# Designing a minibinder against a SacI family restriction endonuclease

The target is a bacterial restriction endonuclease of the SacI family.

Target sequence: MADPGEILENAFRRAGNSLDKPFIRNQQILNRVNDVARNLSNRAGARLLLSCALAKIHRPAVDIRKPYTEIGDADTFSGRAEYDEKYVWPFAAKYQLPVNATTAFLTPGFRTINVPLALPLAISGRPKQMYIDTIQLLDDVHQEKITAELLLVETIRQLLLLKQEQEERMAQLLQELQTTASGIPLSVEEIVQLIAQHLASPKTSRLPVLIIAAAYQVVGKTLGESMRPLYAHNAADEQTGAIGDVEIMLIEENKLVTCYEMKAKDVTTVDADLALQKIVRAGIRVDSYIFITTAPIDNDVAEYVKTFYRKTNGIEFAILDCVGFLRHFLHLFHRVRQDFLNAYQSLVLAEPESAVSQPVKELFLTLRRVAEFDKSND

Starting binder: KVSEEKRKEIKDKLMEIVGKAFAKGMDQDEIEKVVEEVEPFLQSGDPSDEKYKDVMKLLEKILKDVEED

The two are predicted to dock like this:
């Protein structure tokens, strides 16, 4: 019985040697693999397909449609713990396949852990068609219309094609930025407009963290301050010692001095009270606690947080507008504005898919290219 | 200078269109075609009032099409 890791490596090599030709001849089945493996709205379905196909290859006696031991049948397997977490995710990470780093194995969307993945099933997950195609593909293997080996290899092929397309598009966008003629660098206000437009786009809640991070990356050492390594986007809510989304230390004293808390919506008095409680419970003194918001700031809430200075015997609380912070920072540190822009770009492009999606990264590069159109350099 | 202000207006409008196209689900290839259609007007010298009006009409048409999808 072949090792599951070796099964994945062999399938990877086979897919890589034949990227231009599908392994599945039935067009309807091929279209289902395409819908699941290349689905930009849900990057977890591919991991489920890989896990189930791997399990069926490794243990031919299992039913590929039964990835939950809670079903109770002799032909079940543990799709999530035994195959996905142990083999599929490390494999996908090794080869940087475009899948989510975390997954609930689509269980909430299928609304089951104790019945086979077979239609009819009450699907609440989105996109619904992707869930249907996932179930149909497992049935296609169960009915022997395709083998688990073909499903595995074709899913990997589709992921490699998607990765190649994204890499080629990114390289093209970066090359187009580099062919900009020598000229006047963007003004502060042009950089602010570029980033504000990016912030206004959907699914950009990670970006305020990166704006603060880029600011400290370019001036922190000059100020004698450094930023602690960032937490993963949407990291677990219970990590002792984390007071805010961005934590700033004094370099010489290894002392936490400033915390930033990012809010994609209005900061309320409830938010302020929770932050105060967190500071008091931690028993750790900071000099400053700053809410960064992309929403309008309520003057009454801003006045309310000012009262916290006396309540905490010296901790300054503030609410700042994200774009406003950026504008003031770049005007104050005008000479580093290009270094800031480049640092911000690097941070955005380095984020995992789950934090900043590939389309959001590409949007930034497109917006930057538009901002850098400048005829005066001819 | 007048042409510099016209270029800025075109750039600002194009950035708005790109952002809205993205929000409506247009993929990168579709967005790139919009940018490429406008780019020559940003690289020309001083746009005449007629060229400027033509570009702004084009941008408004594109924006309307994006908002309707």
């Amino acid at each position: 019985m072949a090792d599951p890791g070796e099964i994945l490596e062999n399938a990877f090599r086979r897919a890589g040697n034949s990227l231009d030709k599908p392994f599945i001849r039935n067009q309807q089945i091929l279209n289902r693999v395409n819908d699941v493996a290349r689905n930009l709205s849900n990057r977890a379905g591919a991991r489920l397909l890989l896990s189930c196909a791997l399990a069926k290859i490794h243990r031919p006696a299992v039913d590929i449609r039964k990835p939950y031991t809670e079903i109770g049948d002799a032909d079940t397997f543990s799709g999530r713990a035994e195959y996905d977490e142990k083999y599929v995710w490390p494999f996908a990470a090794k080869y940087q396949l475009p899948v989510n780093a975390t997954t609930a194995f689509l269980t909430p969307g299928f609304r089951t852990i104790n019945v086979p993945l077979a239609l009819p099933l009450a699907i609440s997950g989105r996109p619904k068609q992707m869930y249907i195609d996932t179930i149909q593909l497992l049935d296609d293997v169960h009915q022997e219309k395709i083998t688990a080996e073909l499903l595995l290899v074709e899913t990997i092929r589709q992921l490699l094609l998607l990765k190649q397309e994204q890499e080629e598009r990114m390289a093209q966008l970066l090359q187009e930025l580099q062919t900009t003629a020598s000229g006047i660098p963007l003004s502060v206000e042009e950089i602010v407009q570029l980033i504000a437009q990016h912030l206004a786009s959907p699914k950009t809640s990670r970006l305020p963290v990166l704006i603060i991070a880029a600011a400290y990356q370019v001036v922190g050492k000059t100020l004698g301050e450094s930023m602690r390594p960032l937490y993963a986007h949407n990291a677990a809510d219970e990590q002792t010692g984390a007071i805010g989304d961005v934590e700033i230390m004094l370099i010489e004293e290894n002392k936490l001095v400033t915390c930033y808390e990012m809010k994609a919506k209005d900061v309320t008095t409830v938010d302020a009270d929770l932050a105060l409680q967190k500071i008091v419970r931690a028993g750790i003194r900071v000099d400053s606690y700053i809410f960064i918001t992309t929403a309008p700031i309520d003057n009454d809430v801003a006045e309310y947080v000012k009262t916290f200075y006396r309540k905490t015997n010296g901790i300054e609380f503030a609410i700042l507008d994200c774009v406003g912070f950026l504008r003031h920072f770049l005007h104050l540190f005008h000479r580093v504005r290009q270094d800031f822009l480049n640092a911000y770009q690097s941070l955005v492009l380095a984020e995992p898919e789950s934090a900043v999606s590939q389309p959001v990264k590409e949007l930034f590069l497109t917006l930057r290219r538009v901002a850098e159109f400048d005829k005066s350099n001819d | 200078k007048v042409s510099e202000e016209k270029r800025k207006e075109i750039k600002d409008k194009l950035m708005e269109i790109v952002g809205k196209a993205f929000a409506k689900g247009m993929d990168q290839d579709e967005i790139e075609k919009v940018v490429e259609e406008v780019e020559p007007f940003l690289q020309s010298g001083d746009p005449s009032d007629e060229k400027y009006k033509d570009v702004m009409k084009l941008l408004e048409k594109i924006l309307k099409d994006v908002e309707e999808d």

All structures and binding changes here are computed predictions, and none has been confirmed by measurement.

## 1. E16R

In the binder's first helix, E16 only brushes the target's Q197. Does E16R compromise predicted binding?

No, it is about the same as for the starting design, which remains the reference that variants are built on and compared with. R16 also just brushes Q197, so reversing the charge apparently matters little here.

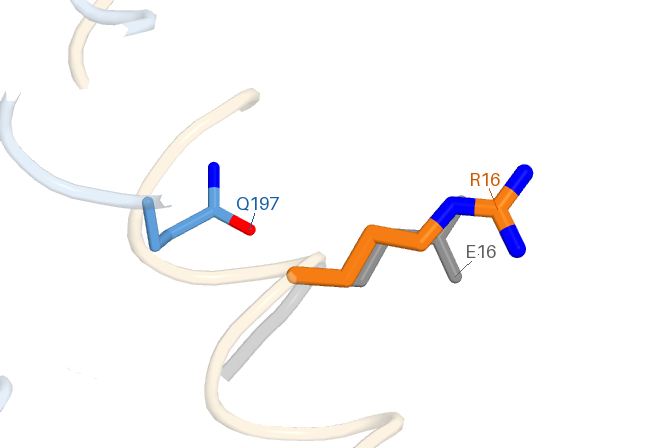
E16R beside the target's Q197, with the old side chain gray, the new one orange and target residues blue. Here and below, any dashes link polar atoms that lie close in one sampled model; the text counts only contacts that most of the models share.

## 2. G45P

The binder's G45 lies in a loop and grazes the target's K375. How does modelled binding shift, if at all, with G45P?

It shifts upward, and this variant becomes the reference. P45 still only grazes K375. Elsewhere, binder K11 gains contact with target V370, while binder M15 loses target L194. The contacts offer no clear explanation, though proline may help by stiffening the loop.

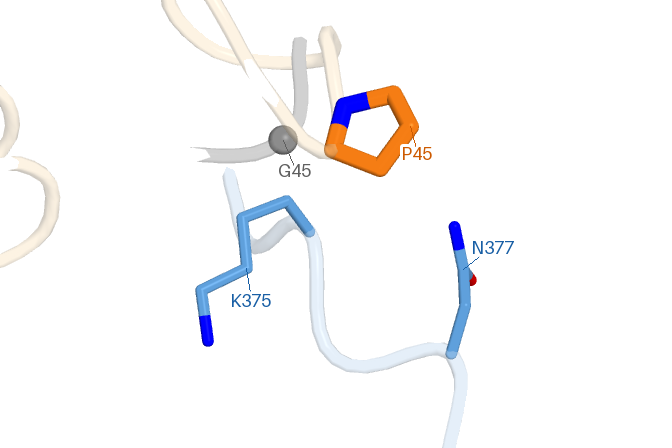
G45P with the target's K375 and N377.

## 3. M15Q

M15, in the binder's first helix, nestles against the target's Q197, L367, V370 and A371. True or false: M15Q is expected to cost some binding.

True, so M15 stays. Q15 makes a hydrogen bond to target Q193, but of the old partners it keeps only V370. A polar amide is probably a poor substitute for methionine on this largely hydrophobic patch.

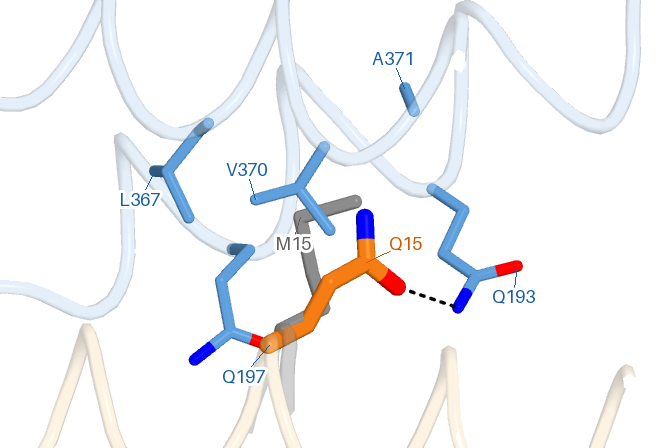
M15Q with the target's Q193, Q197, L367, V370 and A371.

## 4. E32F

In the binder's second helix, E32 forms a salt bridge with target R369 and a hydrogen bond with T366, while lying near the like-charged E176. How does E32F affect the computed favorability of binding?

It goes down, and the swap is dropped. F32 rests against target R169, Q172 and L173, but both polar bonds vanish. Binder Q28 and D12 also lose their hydrogen bonds to target T366 and Q193. New hydrogen bonds appear elsewhere, yet they and the added packing apparently fail to compensate.

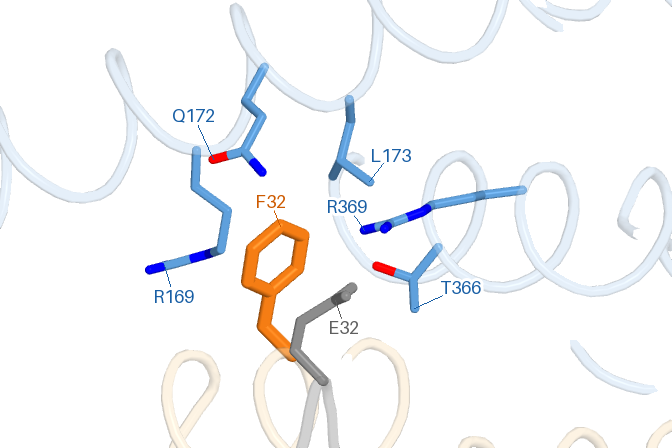
E32F with the target's R169, Q172, L173, T366 and R369.

## 5. E32A

The reference still has E32, bonded to the target's R369 and T366 and close to its E176. Is predicted binding worse or better with E32A?

Worse, so E32 stays. A32 has no lasting contact with the target, and binder Q28 again lets go of T366. Since both a large and a small nonpolar residue fall short, glutamate's bonds seem to outweigh any repulsion from E176.

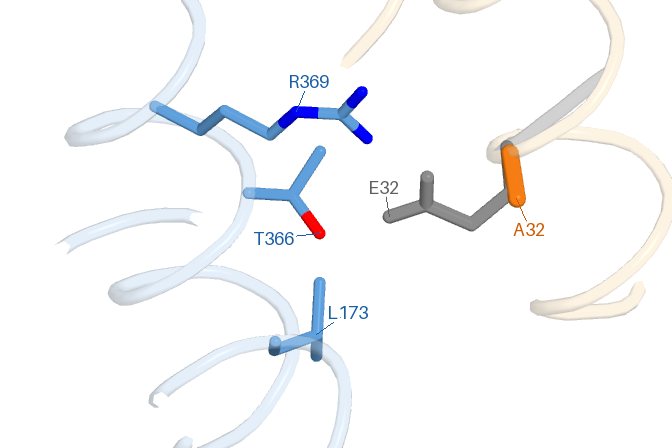
E32A with the target's L173, T366 and R369.

## 6. D12E

D12, in the binder's first helix, makes a hydrogen bond to the target's Q193. Should D12E go into an affinity-maturation round?

It is optional, as predicted binding hardly changes, and the reference keeps D12. The longer E12 only skims Q193, while binder M15 gains contact with that residue. Either the hydrogen bond contributes little or the new packing offsets its loss.

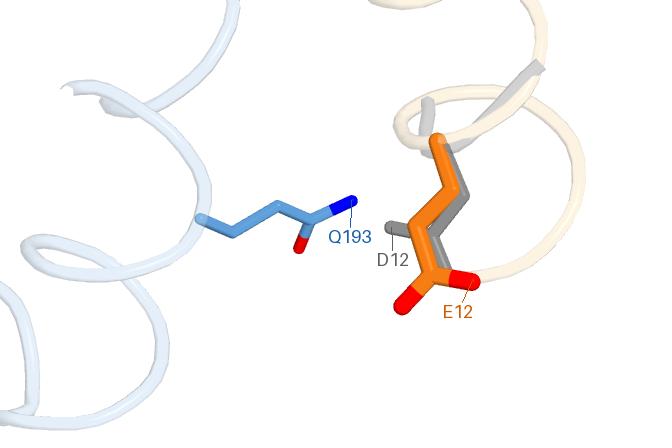
D12E beside the target's Q193.

## 7. E16R with P45 in place

The binder's E16 still sits in light contact with the target's Q197. Does E16R compromise predicted binding now that the reference carries G45P?

It doesn't; it strengthens it, and E16R+G45P becomes the reference. R16 itself still only brushes Q197, although neighboring M15 gains contact with target Q193. The same swap was neutral earlier, so the benefit may depend on the background or reflect variation between predictions.

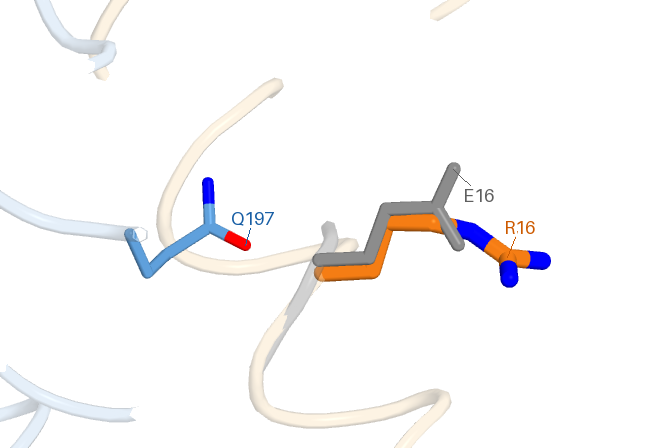
E16R in the G45P background, beside the target's Q197.

## 8. L42K

Late in the binder's second helix, L42 leans on the target's F373. Which way, if any, does L42K move modelled binding?

Downward, so L42 is kept. K42 still touches F373, but binder E4 loses a salt bridge to target K375. Binder K11 also loses its hydrogen bond to the F373 backbone, while gaining a salt bridge to target E190. Leucine likely suits the aromatic ring better, and a new positive charge may unsettle the nearby polar contacts.

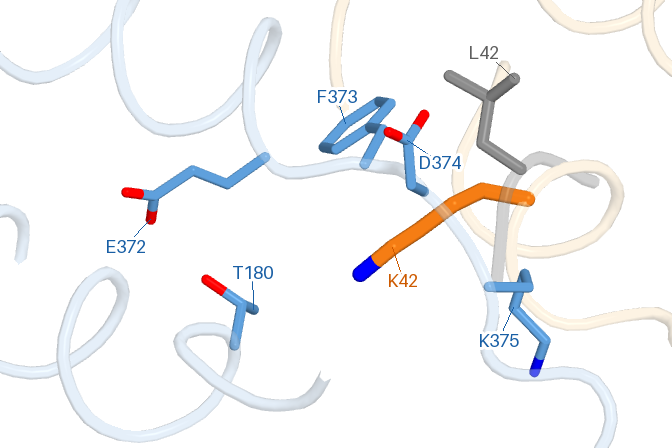
L42K with the target's T180, E372, F373, D374 and K375.

## 9. E39D

E39, in the binder's second helix, forms a salt bridge with target R369 and lies against F373. True or false: E39D is predicted to give up some binding.

True, and the loss is large, so E39 stays. D39 keeps the F373 contact but not the salt bridge. Aspartate has the same charge but is one methylene shorter, which probably leaves R369 out of reach.

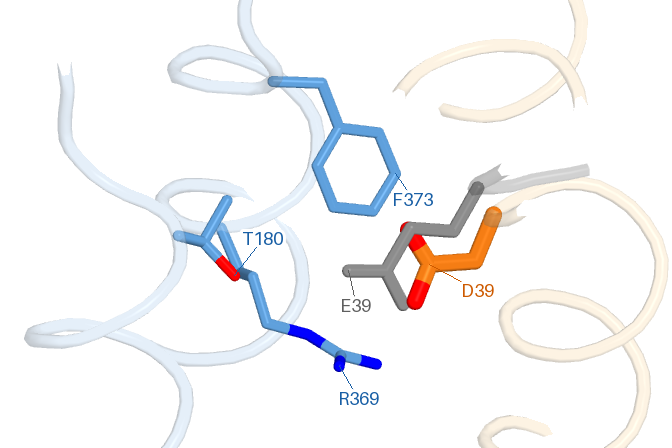
E39D with the target's T180, R369 and F373.

## 10. Q43T

Near the end of the binder's second helix, Q43 touches the target's F373. What does Q43T do to the computed favorability of binding?

It goes up sharply, making E16R+Q43T+G45P the reference. T43 keeps F373 and adds hydrogen bonding to target S376, including a backbone-to-backbone link. Binder K11 gains packing against F373, and binder M15 trades target Q193 for L367. The compact threonine may let the target's loop settle close enough for the backbones to pair.

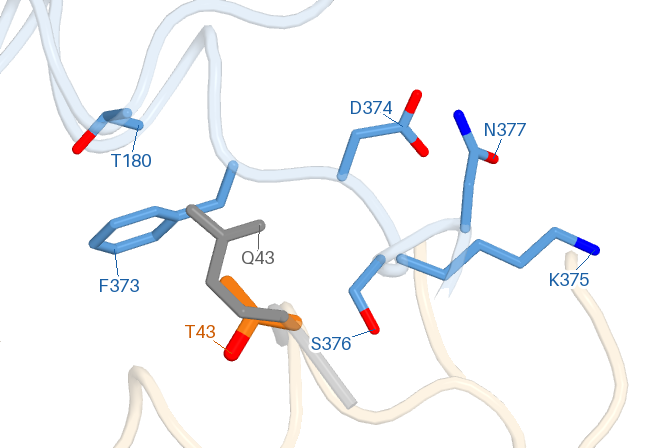
Q43T with the target's T180, F373, D374, K375, S376 and N377.

## 11. E4F

Early in the binder's first helix, E4 forms a salt bridge with the target's K375. Does E4F make expected binding better or worse?

Worse, and E4 is retained. F4 finds no stable partner on the target. Binder R7 loses contact with K375, and T43 loses its backbone-to-backbone bond with target S376. The salt bridge may therefore help hold this target loop in position.

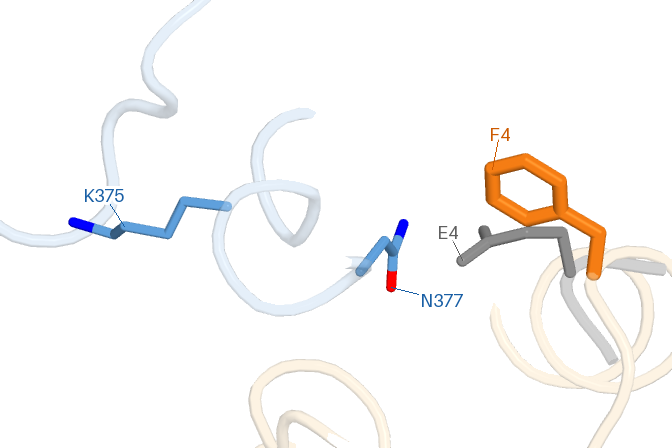
E4F with the target's K375 and N377.

## 12. E39I

The binder's E39 still pairs with target R369 and rests against F373. Does E39I belong in an affinity-maturation round?

No, it is predicted to undermine binding severely, and it is discarded. I39 touches F373 but cannot form a salt bridge. Binder E36 takes up R369 instead, without rescuing the variant. Together with E39D, this suggests that position 39 needs both negative charge and reach.

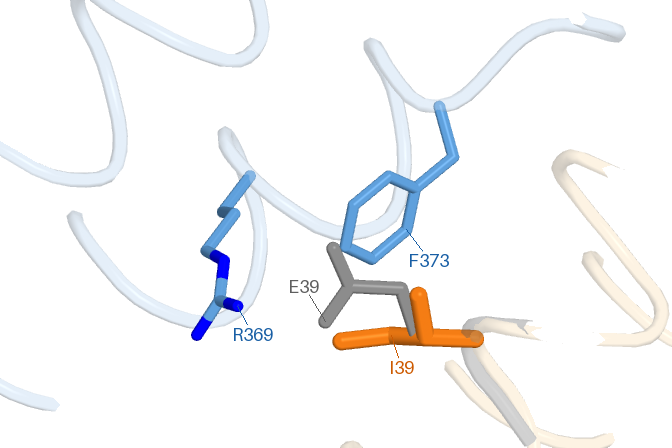
E39I with the target's R369 and F373.

## 13. I31N

I31, in the binder's second helix, makes only glancing contact with the target's T366. Does I31N compromise modelled binding?

Yes, badly, so I31 stays. N31 has no persistent target contact, and binder M15 loses target Q197. These small changes hardly explain so large a drop. Isoleucine may support the packing between the binder's own helices, a role that polar asparagine would fill poorly.

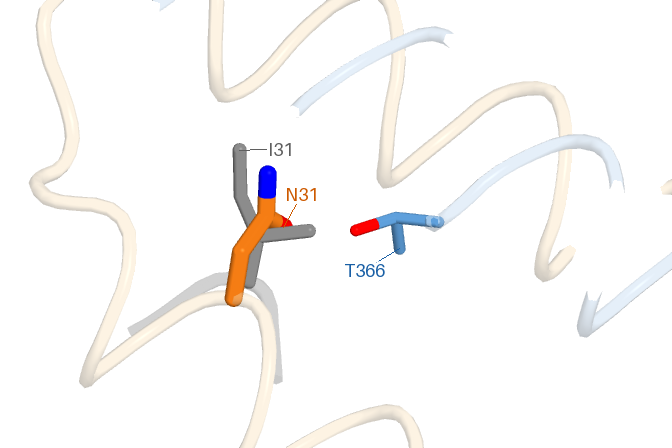
I31N beside the target's T366.

## 14. K11M

K11, in the binder's first helix, lies against the target's A371 and F373 and makes hydrogen bonds to their backbone. How does predicted binding respond to K11M?

It shifts far downward, and K11 is kept. The binder adopts a different pose, with M11 against target D273 and L276. Methionine has similar length but lacks lysine's amino group, so those backbone hydrogen bonds probably anchor the original pose.

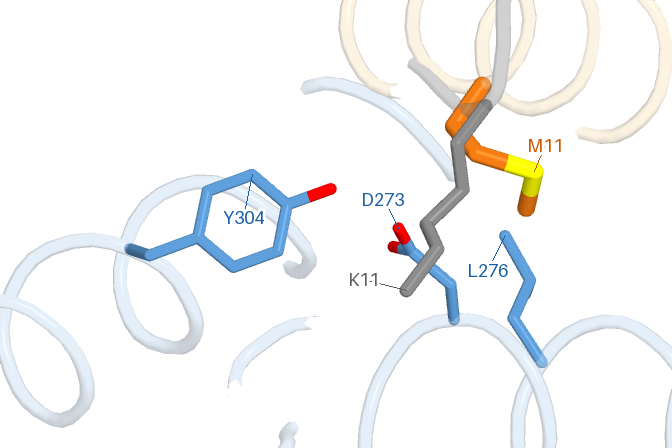
K11M with the target's D273, L276 and Y304, the old binder overlaid on the variant's pose.

## 15. A23L

A23, in the binder's first helix, sits against the target's loop residue P202. True or false: A23L is expected to weaken binding.

True, and by a wide margin, so A23 stays. L23 still touches P202, while binder V18 gains target T366 and binder M15 loses target Q197. The contacts do not clearly account for the drop, but the bulkier leucine may nudge the helix out of its seat.

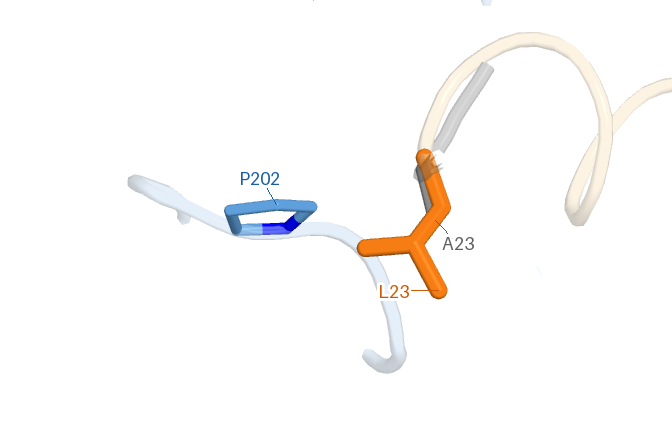
A23L beside the target's P202.

## The final design

The best design overall is E16R+Q43T+G45P. It is predicted to bind far better than the starting binder, and its interface is modelled with confidence.

Final binder: KVSEEKRKEIKDKLMRIVGKAFAKGMDQDEIEKVVEEVEPFLTSPDPSDEKYKDVMKLLEKILKDVEED

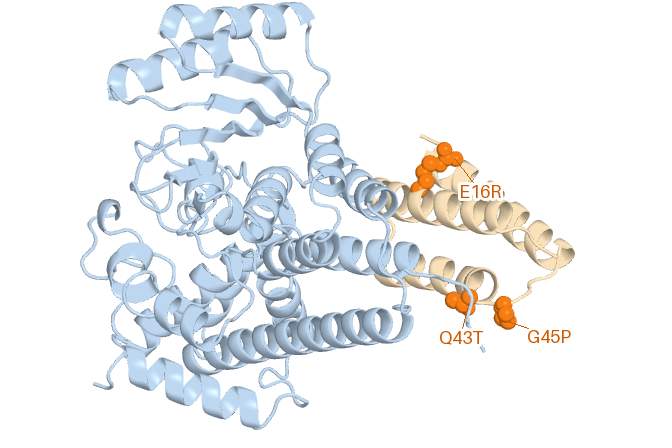
The whole final complex, with the target pale blue, the binder pale orange and the side chains that differ from the start as orange spheres.

## What this target wants

The predictions favor a hydrophobic center, with binder L14, M15, V18 and V35 covering the target's L367, V370 and A371. Binder F22 fills the patch around target P202 and L363, and L42 meets target F373. Of these, only M15 and L42 were varied, and both did worse with polar replacements.

Around that center, they favor precisely placed polar groups on the binder: lysine at 11 for the backbone of target A371 and F373, glutamates at 32 and 39 for R369, and glutamate at 4 for K375. Threonine at 43, bonding to target S376, brings the largest predicted gain. Proline at 45 also helps, as does arginine at 16, with less certainty. Position 12 accepts either acidic residue.

The models argue against removing those anchoring charges, shortening E39, enlarging A23 or making I31 polar. As I31 and A23 suggest, even a residue with little target contact can matter greatly to predicted binding.